An asparagine on a beta strand sits at the heart of this binding site, with a helix and several loops nearby. The target is a TonB family C-terminal domain-containing protein from Chitinophaga, possibly just one domain of it.

Target sequence: MFYFLLLALGIPLSDTAVKPVTAITPEELIVCPVEEMPTFPGGETALKTYLEKNIVYPAAALKAKVSGTVFIQFIVDKTGLIGEAHPVGSFKGYGMEAEALRVICMMPKWKPGKQGGMVVSTFLNLPIRFTIPPPEKQPIKKRSL

Starting minibinder, 63 residues: QERYYGTPRYRRNLQYLVDLMSKHDTSEEFYAALSDEDRELLEYMMKNGGFLPFDDYNIRKAQ

Predicted structure:
């Protein structure tokens, strides 16, 4: 306790251990970006179509009117296989994380990433927004065909 | 590759962006609210941290 007060009076402790020291820290040192990011077969358009076709809004989430973004981190390995899929960020519940995981784990092989002409394993972070669809249009009386 | 993705700094940057994205109802609102510093971080993470674009999907309801 007193050590913090003494440091605050003379040398701010936060200044010695704050955001990285004035130099670039090892954890941010990425000398070269990947030349090619992994891609879903057919590209971003196919990925969007796949997600929209396969993700189902969980009934529990719809009933509770829970919406939001689930973030899934996963690895595309050197063979294009998905591994280590897990949610990151705040837990939403209501089956939303489980549904996102199910669909990601069902994906076909990706084209793996490349760095320096070499295939590499790559972490990806996929934000999946669950938005309760509004009624077709507020003034419309009933859903019509 | 694996070294950066497992570092405490990477995890902090990921968590920061995840939280920032979670505060907005649409991707458009998210992108419109970015400060210059947050935009630089997002671009860094998209290029080096494997962050896929934040988009809005038409997710089916259970029938």
């Amino acid at each position: 306790m007193f050590y913090f007060l003494l440091l605050a009076l003379g040398i701010p402790l936060s200044d010695t251990a704050v955001k990285p020291v004035t130099a670039i820290t090892p954890e941010e040192l990425i000398v070269c970006p990947v030349e090619e990011m992994p891609t879903f077969p057919g590209g971003e358009t196919a990925l969007k179509t796949y997600l929209e076709k396969n993700i189902v809004y969980p009934a529990a989430a719809l009933k509770a009117k829970v919406s939001g973004t689930v973030f899934i981190q996963f690895i595309v390995d050197k063979t294009g296989l998905i591994g280590e899929a897990h949610p990151v960020g705040s837990f939403k519940g209501y089956g939303m994380e489980a549904e996102a995981l199910r669909v990601i784990c069902m994906m076909p092989k990706w084209k793996p990433g490349k760095q320096g002409g070499m295939v590499v394993s790559t972490f990806l972070n996929l934000p999946i927004r669950f938005t309760i669809p509004p009624p077709e249009k507020q003034p419309i009386k009933k859903r019509s065909l | 590759q694996e070294r950066y993705y497992g570092t405490p700094r990477y995890r902090r940057n990921l968590q920061y962006l995840v939280d920032l994205m979670s505060k907005h109802d649409t991707s458009e609102e998210f992108y419109a609210a970015l400060s210059d510093e947050d935009r630089e971080l997002l671009e860094y993470m998209m290029k080096n941290g494997g962050f896929l674009p934040f988009d809005d999907y038409n997710i089916r309801k259970a029938q």

All structures and outcomes here are computed, with binding judged from predicted interfaces rather than measured. Each variant mutates the reference, the best binder so far.

## Position 50

Problem: Can the binder's loop take p.Gly50Tyr?

Solution: Predicted binding is far weaker. Gly50 makes a backbone hydrogen bond with target Asn125, whereas the variant has no reliable pose. The loop may need glycine's small size or flexibility.

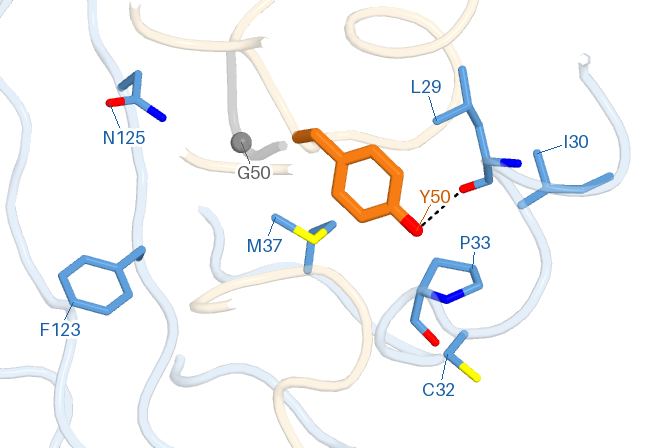
p.Gly50Tyr near target Phe123 and Asn125, with the old side chain gray, the new one orange and target residues blue. Only one of the repeated predictions is pictured each time, with dashes for its possible hydrogen bonds; the discussion ignores those that don't recur across predictions.

## Position 44

Problem: What does p.Tyr44Asn do in helix 3?

Solution: The predicted effect is neutral. Tyr44 only grazes target Glu28, and asparagine makes no lasting contact, so the ring seems dispensable.

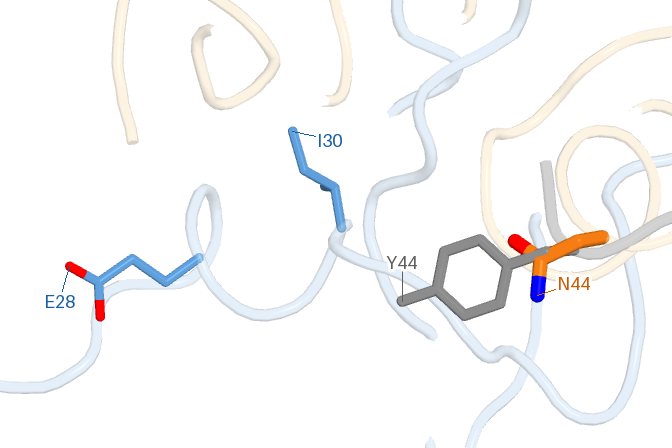
p.Tyr44Asn near target Glu28 and Ile30.

## Positions 56 and 58

Problem: How do the loop mutations p.Asp56Ser and p.Asn58Leu fare?

Solution: The variant ranks far lower. Asp56 brushes target Lys48, Glu52 and Arg129, while Asn58's backbone hydrogen-bonds to target Glu52. Without these polar residues no dependable pose emerges, though either mutation could be responsible.

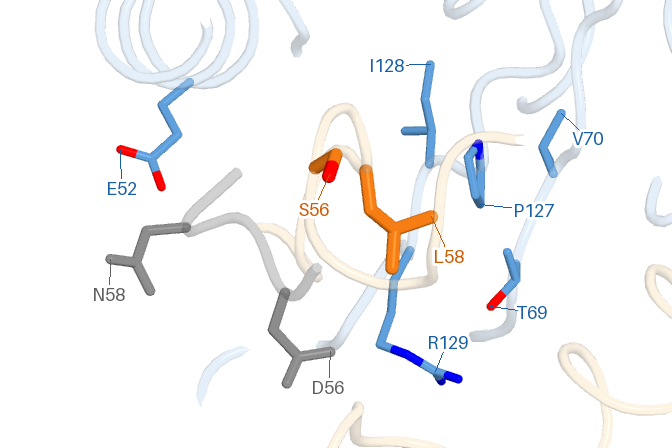
p.Asp56Ser and p.Asn58Leu laid onto the earlier pose, near target Glu52 and Arg129.

## Position 18

Problem: Does helix 1 suit p.Val18Met?

Solution: Predicted binding is stronger, making this the reference. Valine rests against target Phe71; methionine keeps that contact and also reaches Val88 and Gly89. Its longer, flexible side chain probably covers this nonpolar patch more fully.

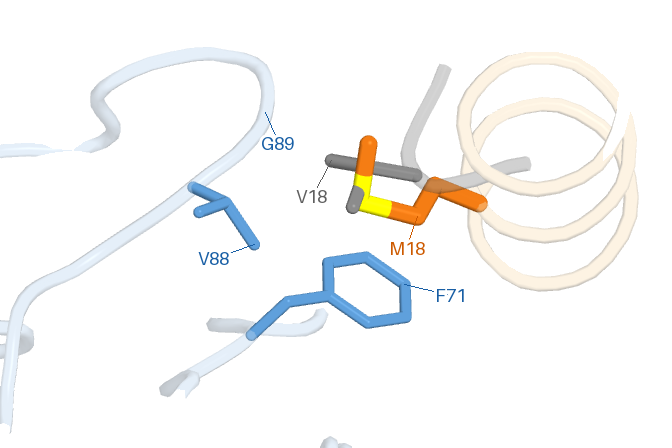
p.Val18Met with target Phe71, Val88 and Gly89.

## Positions 28 and 52

Problem: What follows from p.Glu28Thr in helix 2 with p.Leu52Phe in a loop?

Solution: The pair scores below the reference. Position 28 stays off the interface. Leu52 nestles against target Phe74, Trp110, Leu124, Asn125 and Leu126. Phenylalanine keeps the backbone bond with Asn125 but packs only against target Leu47 and Leu126, and binder Asp55 loses its salt bridge to target Lys48. The rigid ring may fit poorly.

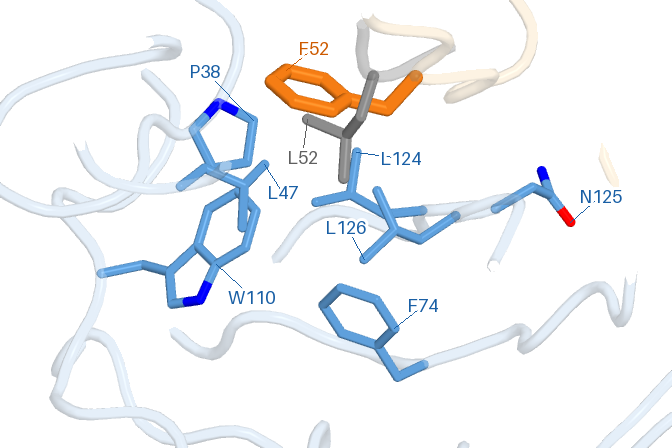
p.Leu52Phe among target Leu47, Phe74, Trp110 and Leu126.

## Positions 1 and 62

Problem: Do p.Gln1Val and p.Ala62Lys matter at the chain's ends?

Solution: Their predicted effect is negative. Position 1 has no stable contact either way. Ala62 skims target Val56 and Tyr57, while lysine lies against Val56. These contacts do not explain the drop.

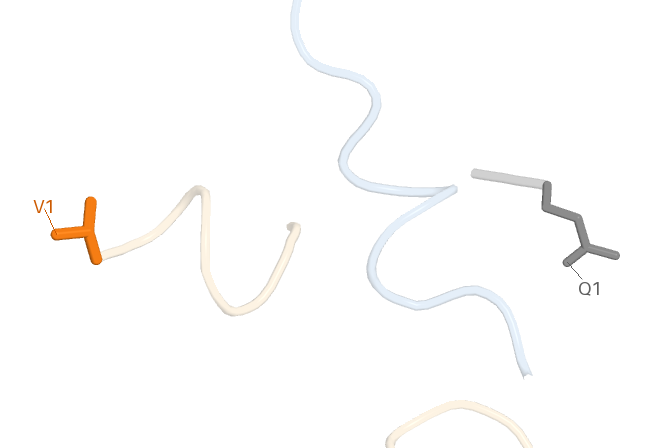
p.Gln1Val, with the old binder laid onto the new pose and no target residue close enough to draw.

## Positions 2 and 61

Problem: What about p.Glu2Pro and p.Lys61Val, also near the ends?

Solution: This variant ranks higher, and both mutations carry forward. Proline gives up Glu2's faint contact with target Cys32. Valine keeps Lys61's contact with target Leu62 and adds Pro133, while binder Arg60 gains a backbone bond with target Ile55. A compact hydrophobic residue plausibly suits this nonpolar spot, but neither mutation is tested alone.

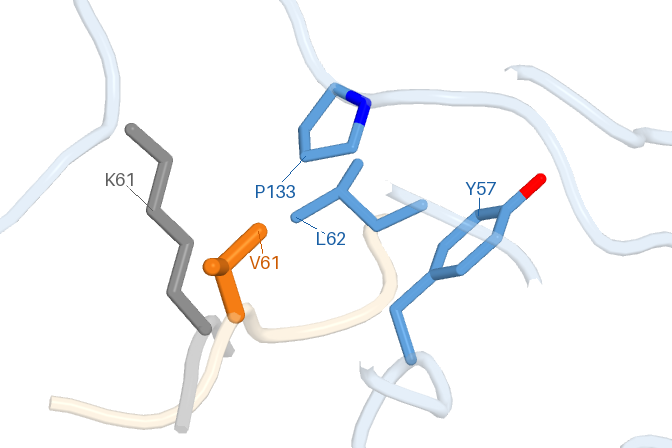
p.Lys61Val with target Tyr57, Leu62 and Pro133.

## Position 60

Problem: How does the binder's tail respond to p.Arg60Tyr?

Solution: The mutation is predicted to be strongly deleterious. Arg60 leans on target Lys53, hydrogen-bonds to its backbone, and pairs backbone to backbone with target Ile55 and Tyr57. Tyrosine merely grazes Tyr57, and the binder shifts. Arginine's long, hydrogen-bonding side chain may hold the tail in register.

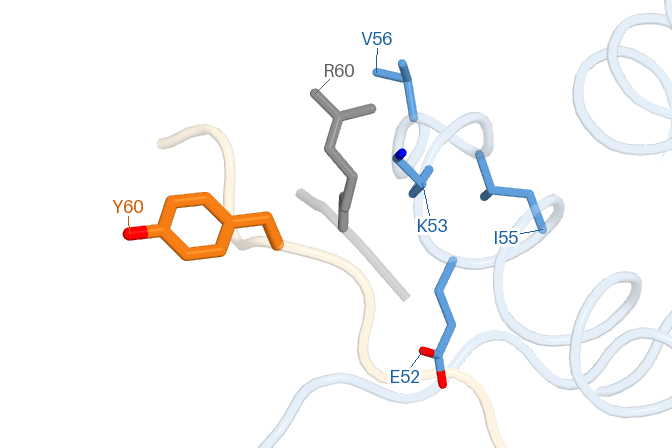
p.Arg60Tyr near target Lys53, Ile55 and Val56.

## Positions 22 and 24

Problem: What happens with p.Ser22Asp in helix 1 and p.His24Tyr just beyond it?

Solution: The variant scores above the reference and replaces it. Ser22 brushes target Thr69 and Phe71, whereas aspartate forms a salt bridge with target Lys92. Position 24 keeps its backbone bond to target Arg129. The charge pair is a likely contributor, though tyrosine may also help.

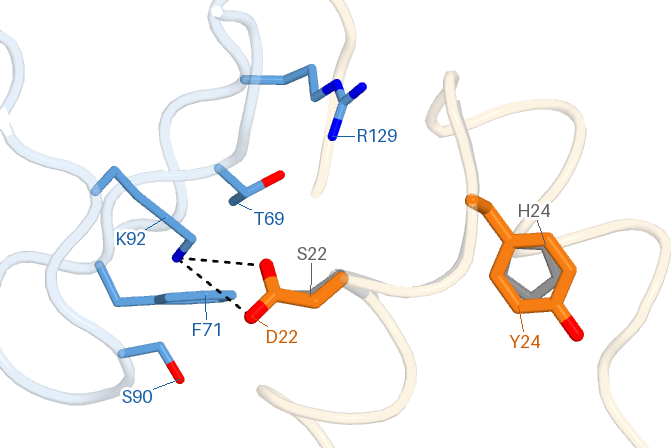
p.Ser22Asp and p.His24Tyr near target Phe71, Lys92 and Arg129.

## Positions 3 and 52

Problem: How do the loops handle p.Arg3His and p.Leu52Glu?

Solution: Predicted binding is much weaker. Arg3 has no stable contact, and histidine only skims target Val31 and Phe123. Glutamate retains Leu52's contacts with target Asn125 and Leu126 but loses Phe74 and Leu124. Placing a charge among hydrophobic residues is probably costly.

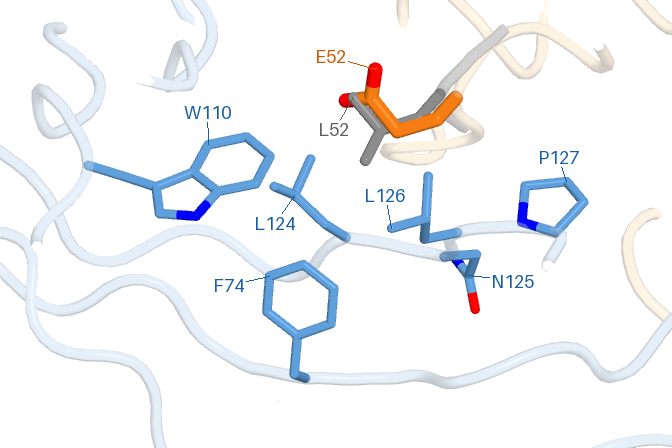
p.Leu52Glu among target Phe74, Leu124, Asn125 and Leu126.

## Positions 22 and 25

Problem: What comes of p.Asp22Ala in helix 1 with p.Asp25Pro in the following loop?

Solution: The predicted effect is strongly negative, even though binder Met21 and Asp56 gain bonds to target Arg129. Alanine loses the salt bridge to target Lys92, while proline preserves Asp25's backbone bond to Arg129. The missing charges, a stiffened loop or both could be responsible.

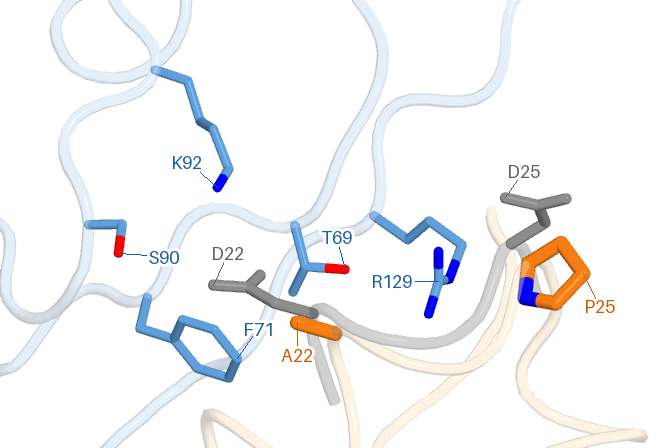
p.Asp22Ala and p.Asp25Pro near target Lys92 and Arg129.

## Positions 3 and 5

Problem: Does the N-terminal loop notice p.Arg3Lys and p.Tyr5Phe?

Solution: The variant ranks about level, so the reference stays. Lysine grazes target Glu84, where arginine has no lasting partner. Phenylalanine loses Tyr5's contact with target Ile30 but keeps Phe123, suggesting the hydroxyl matters little.

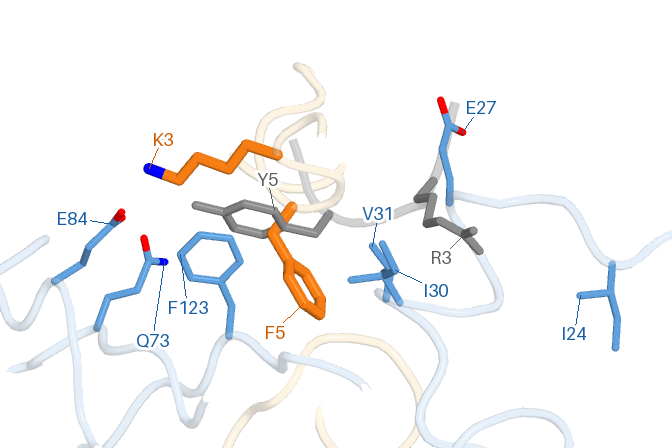
p.Arg3Lys and p.Tyr5Phe near target Ile30, Glu84 and Phe123.

## Position 7

Problem: What does p.Thr7Glu change in the same loop?

Solution: It is predicted to be neutral. Neither residue holds a target contact, so the added charge probably faces solvent.

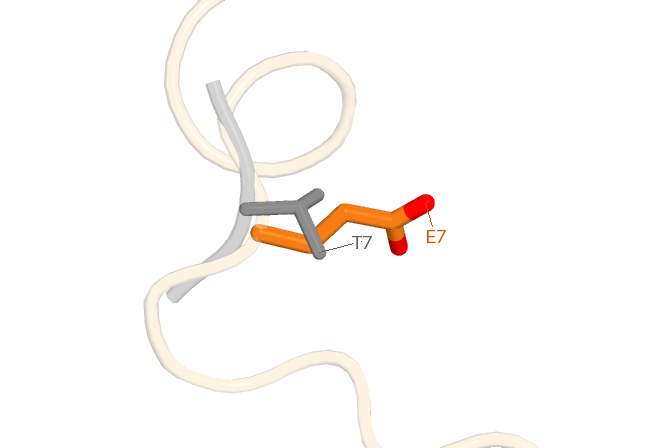
p.Thr7Glu, with no target residue close enough to draw.

## Positions 57 and 58

Problem: Can the tail accommodate p.Tyr57Trp and p.Asn58His?

Solution: The pair scores far below the reference. Binder Tyr57 lies against target Lys48, Leu51, Glu52 and Ile128, and Asn58's backbone bonds to Glu52. In the shifted pose, tryptophan meets target Pro127 and histidine meets Arg129 instead. The larger side chains may not fit beside the target's helix.

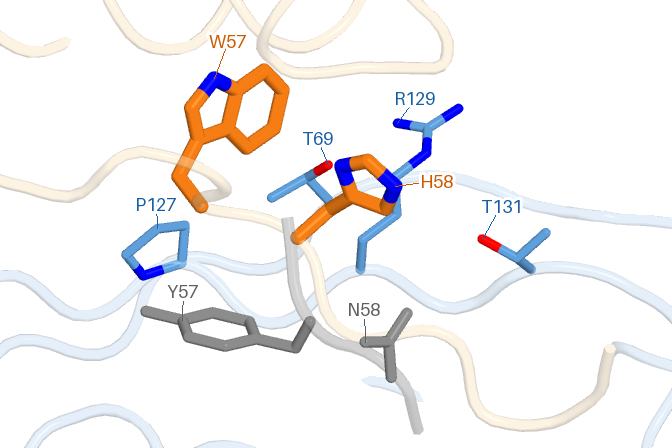
p.Tyr57Trp and p.Asn58His near target Pro127 and Arg129, with the old binder laid onto the new pose.

## Positions 21 and 57

Problem: How does p.Met21Gln in helix 1 combine with p.Tyr57Lys in the tail?

Solution: Predicted binding is far weaker, with no trustworthy pose. Met21 normally covers target Phe71 and Pro127, and binder Tyr57 sits against the target's helix. Both replacements are more polar, and lysine might also repel target Lys48, but their effects cannot be separated.

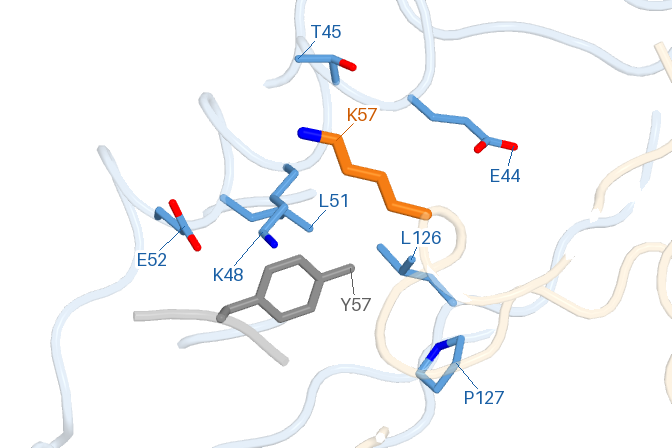
p.Tyr57Lys laid onto the earlier pose, near target Lys48, Leu51 and Glu52.

## Position 1

Problem: Does p.Gln1Glu matter at the N-terminus?

Solution: The variant scores about the same as the reference. Neither residue engages the target steadily, which may explain the tolerance.

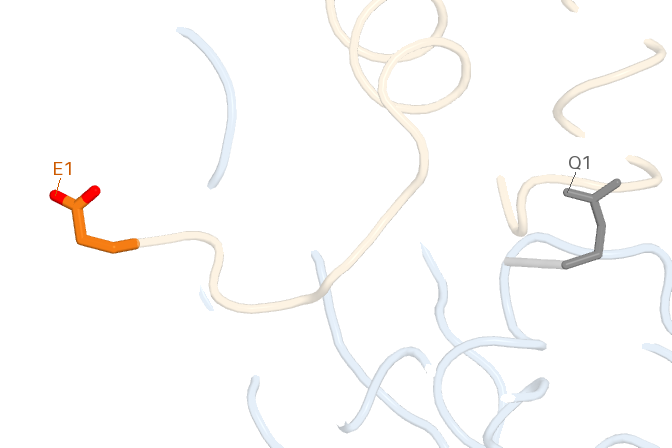
p.Gln1Glu, with the old binder laid onto the new pose and no target residue close enough to draw.

## Positions 24 and 49

Problem: What do the loop mutations p.Tyr24Leu and p.Gly49Arg do?

Solution: The variant ranks lower. Leucine loses Tyr24's backbone bond to target Arg129. Arginine trades Gly49's backbone bond to target Asn125 for contacts with target Cys32 and Pro33, and the pose moves. The new contacts apparently cannot replace the backbone bonds.

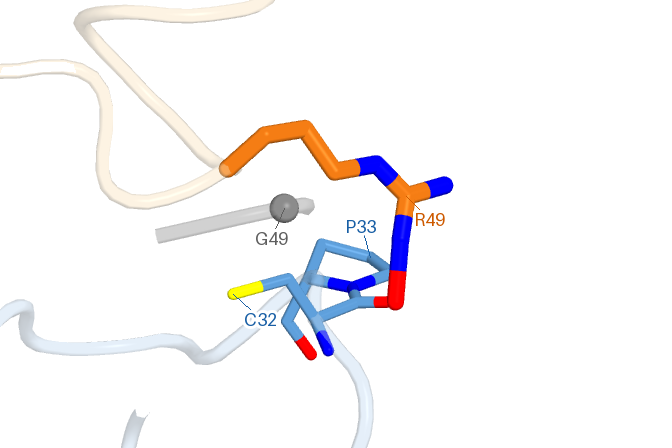
p.Gly49Arg with target Cys32 and Pro33.

## What the target wants

The best design carries p.Glu2Pro, p.Val18Met, p.Ser22Asp, p.His24Tyr and p.Lys61Val. It ranks far higher than the start, with a confidently predicted interface.

Final sequence: QPRYYGTPRYRRNLQYLMDLMDKYDTSEEFYAALSDEDRELLEYMMKNGGFLPFDDYNIRVAQ

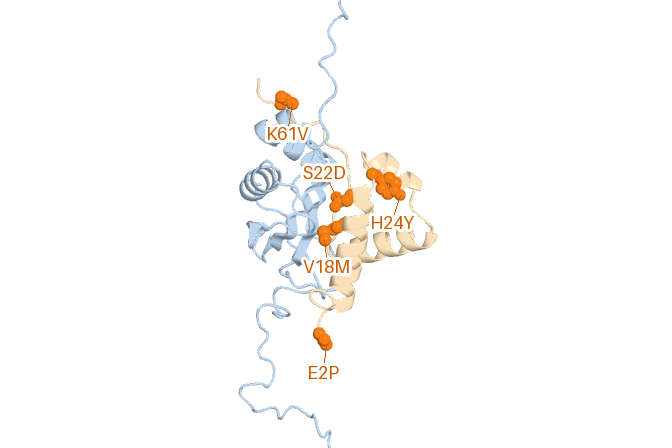
The final complex, with the target pale blue, the binder pale orange and side chains that differ from the start as orange spheres.

The predictions favor a binder loop that hydrogen-bonds to target Asn125 through the backbones of Gly49, Gly50 and Leu52, with leucine's side chain against target Phe74, Leu124 and Leu126. On binder helix 1, they favor methionines at 18 and 21 over target Phe71 and an aspartate at 22 facing target Lys92, followed by backbone bonds from 24 and 25 to target Arg129.

In the binder's tail, the favored arrangement has Asp55 paired with target Lys48, Tyr57 and Asn58 along the target's helix, Ile59 against target Ile55 and Phe130, Arg60 bonded to the target's backbone, and a small hydrophobic residue at 61.

Binder positions 1, 7 and 44 tolerate the polar swaps tried alone. The predictions argue against tyrosine at 50 or 60 and, less certainly because these mutations come in pairs, against arginine at 49, a ring or charge at 52, and replacing the binder's Tyr57 or Asn58.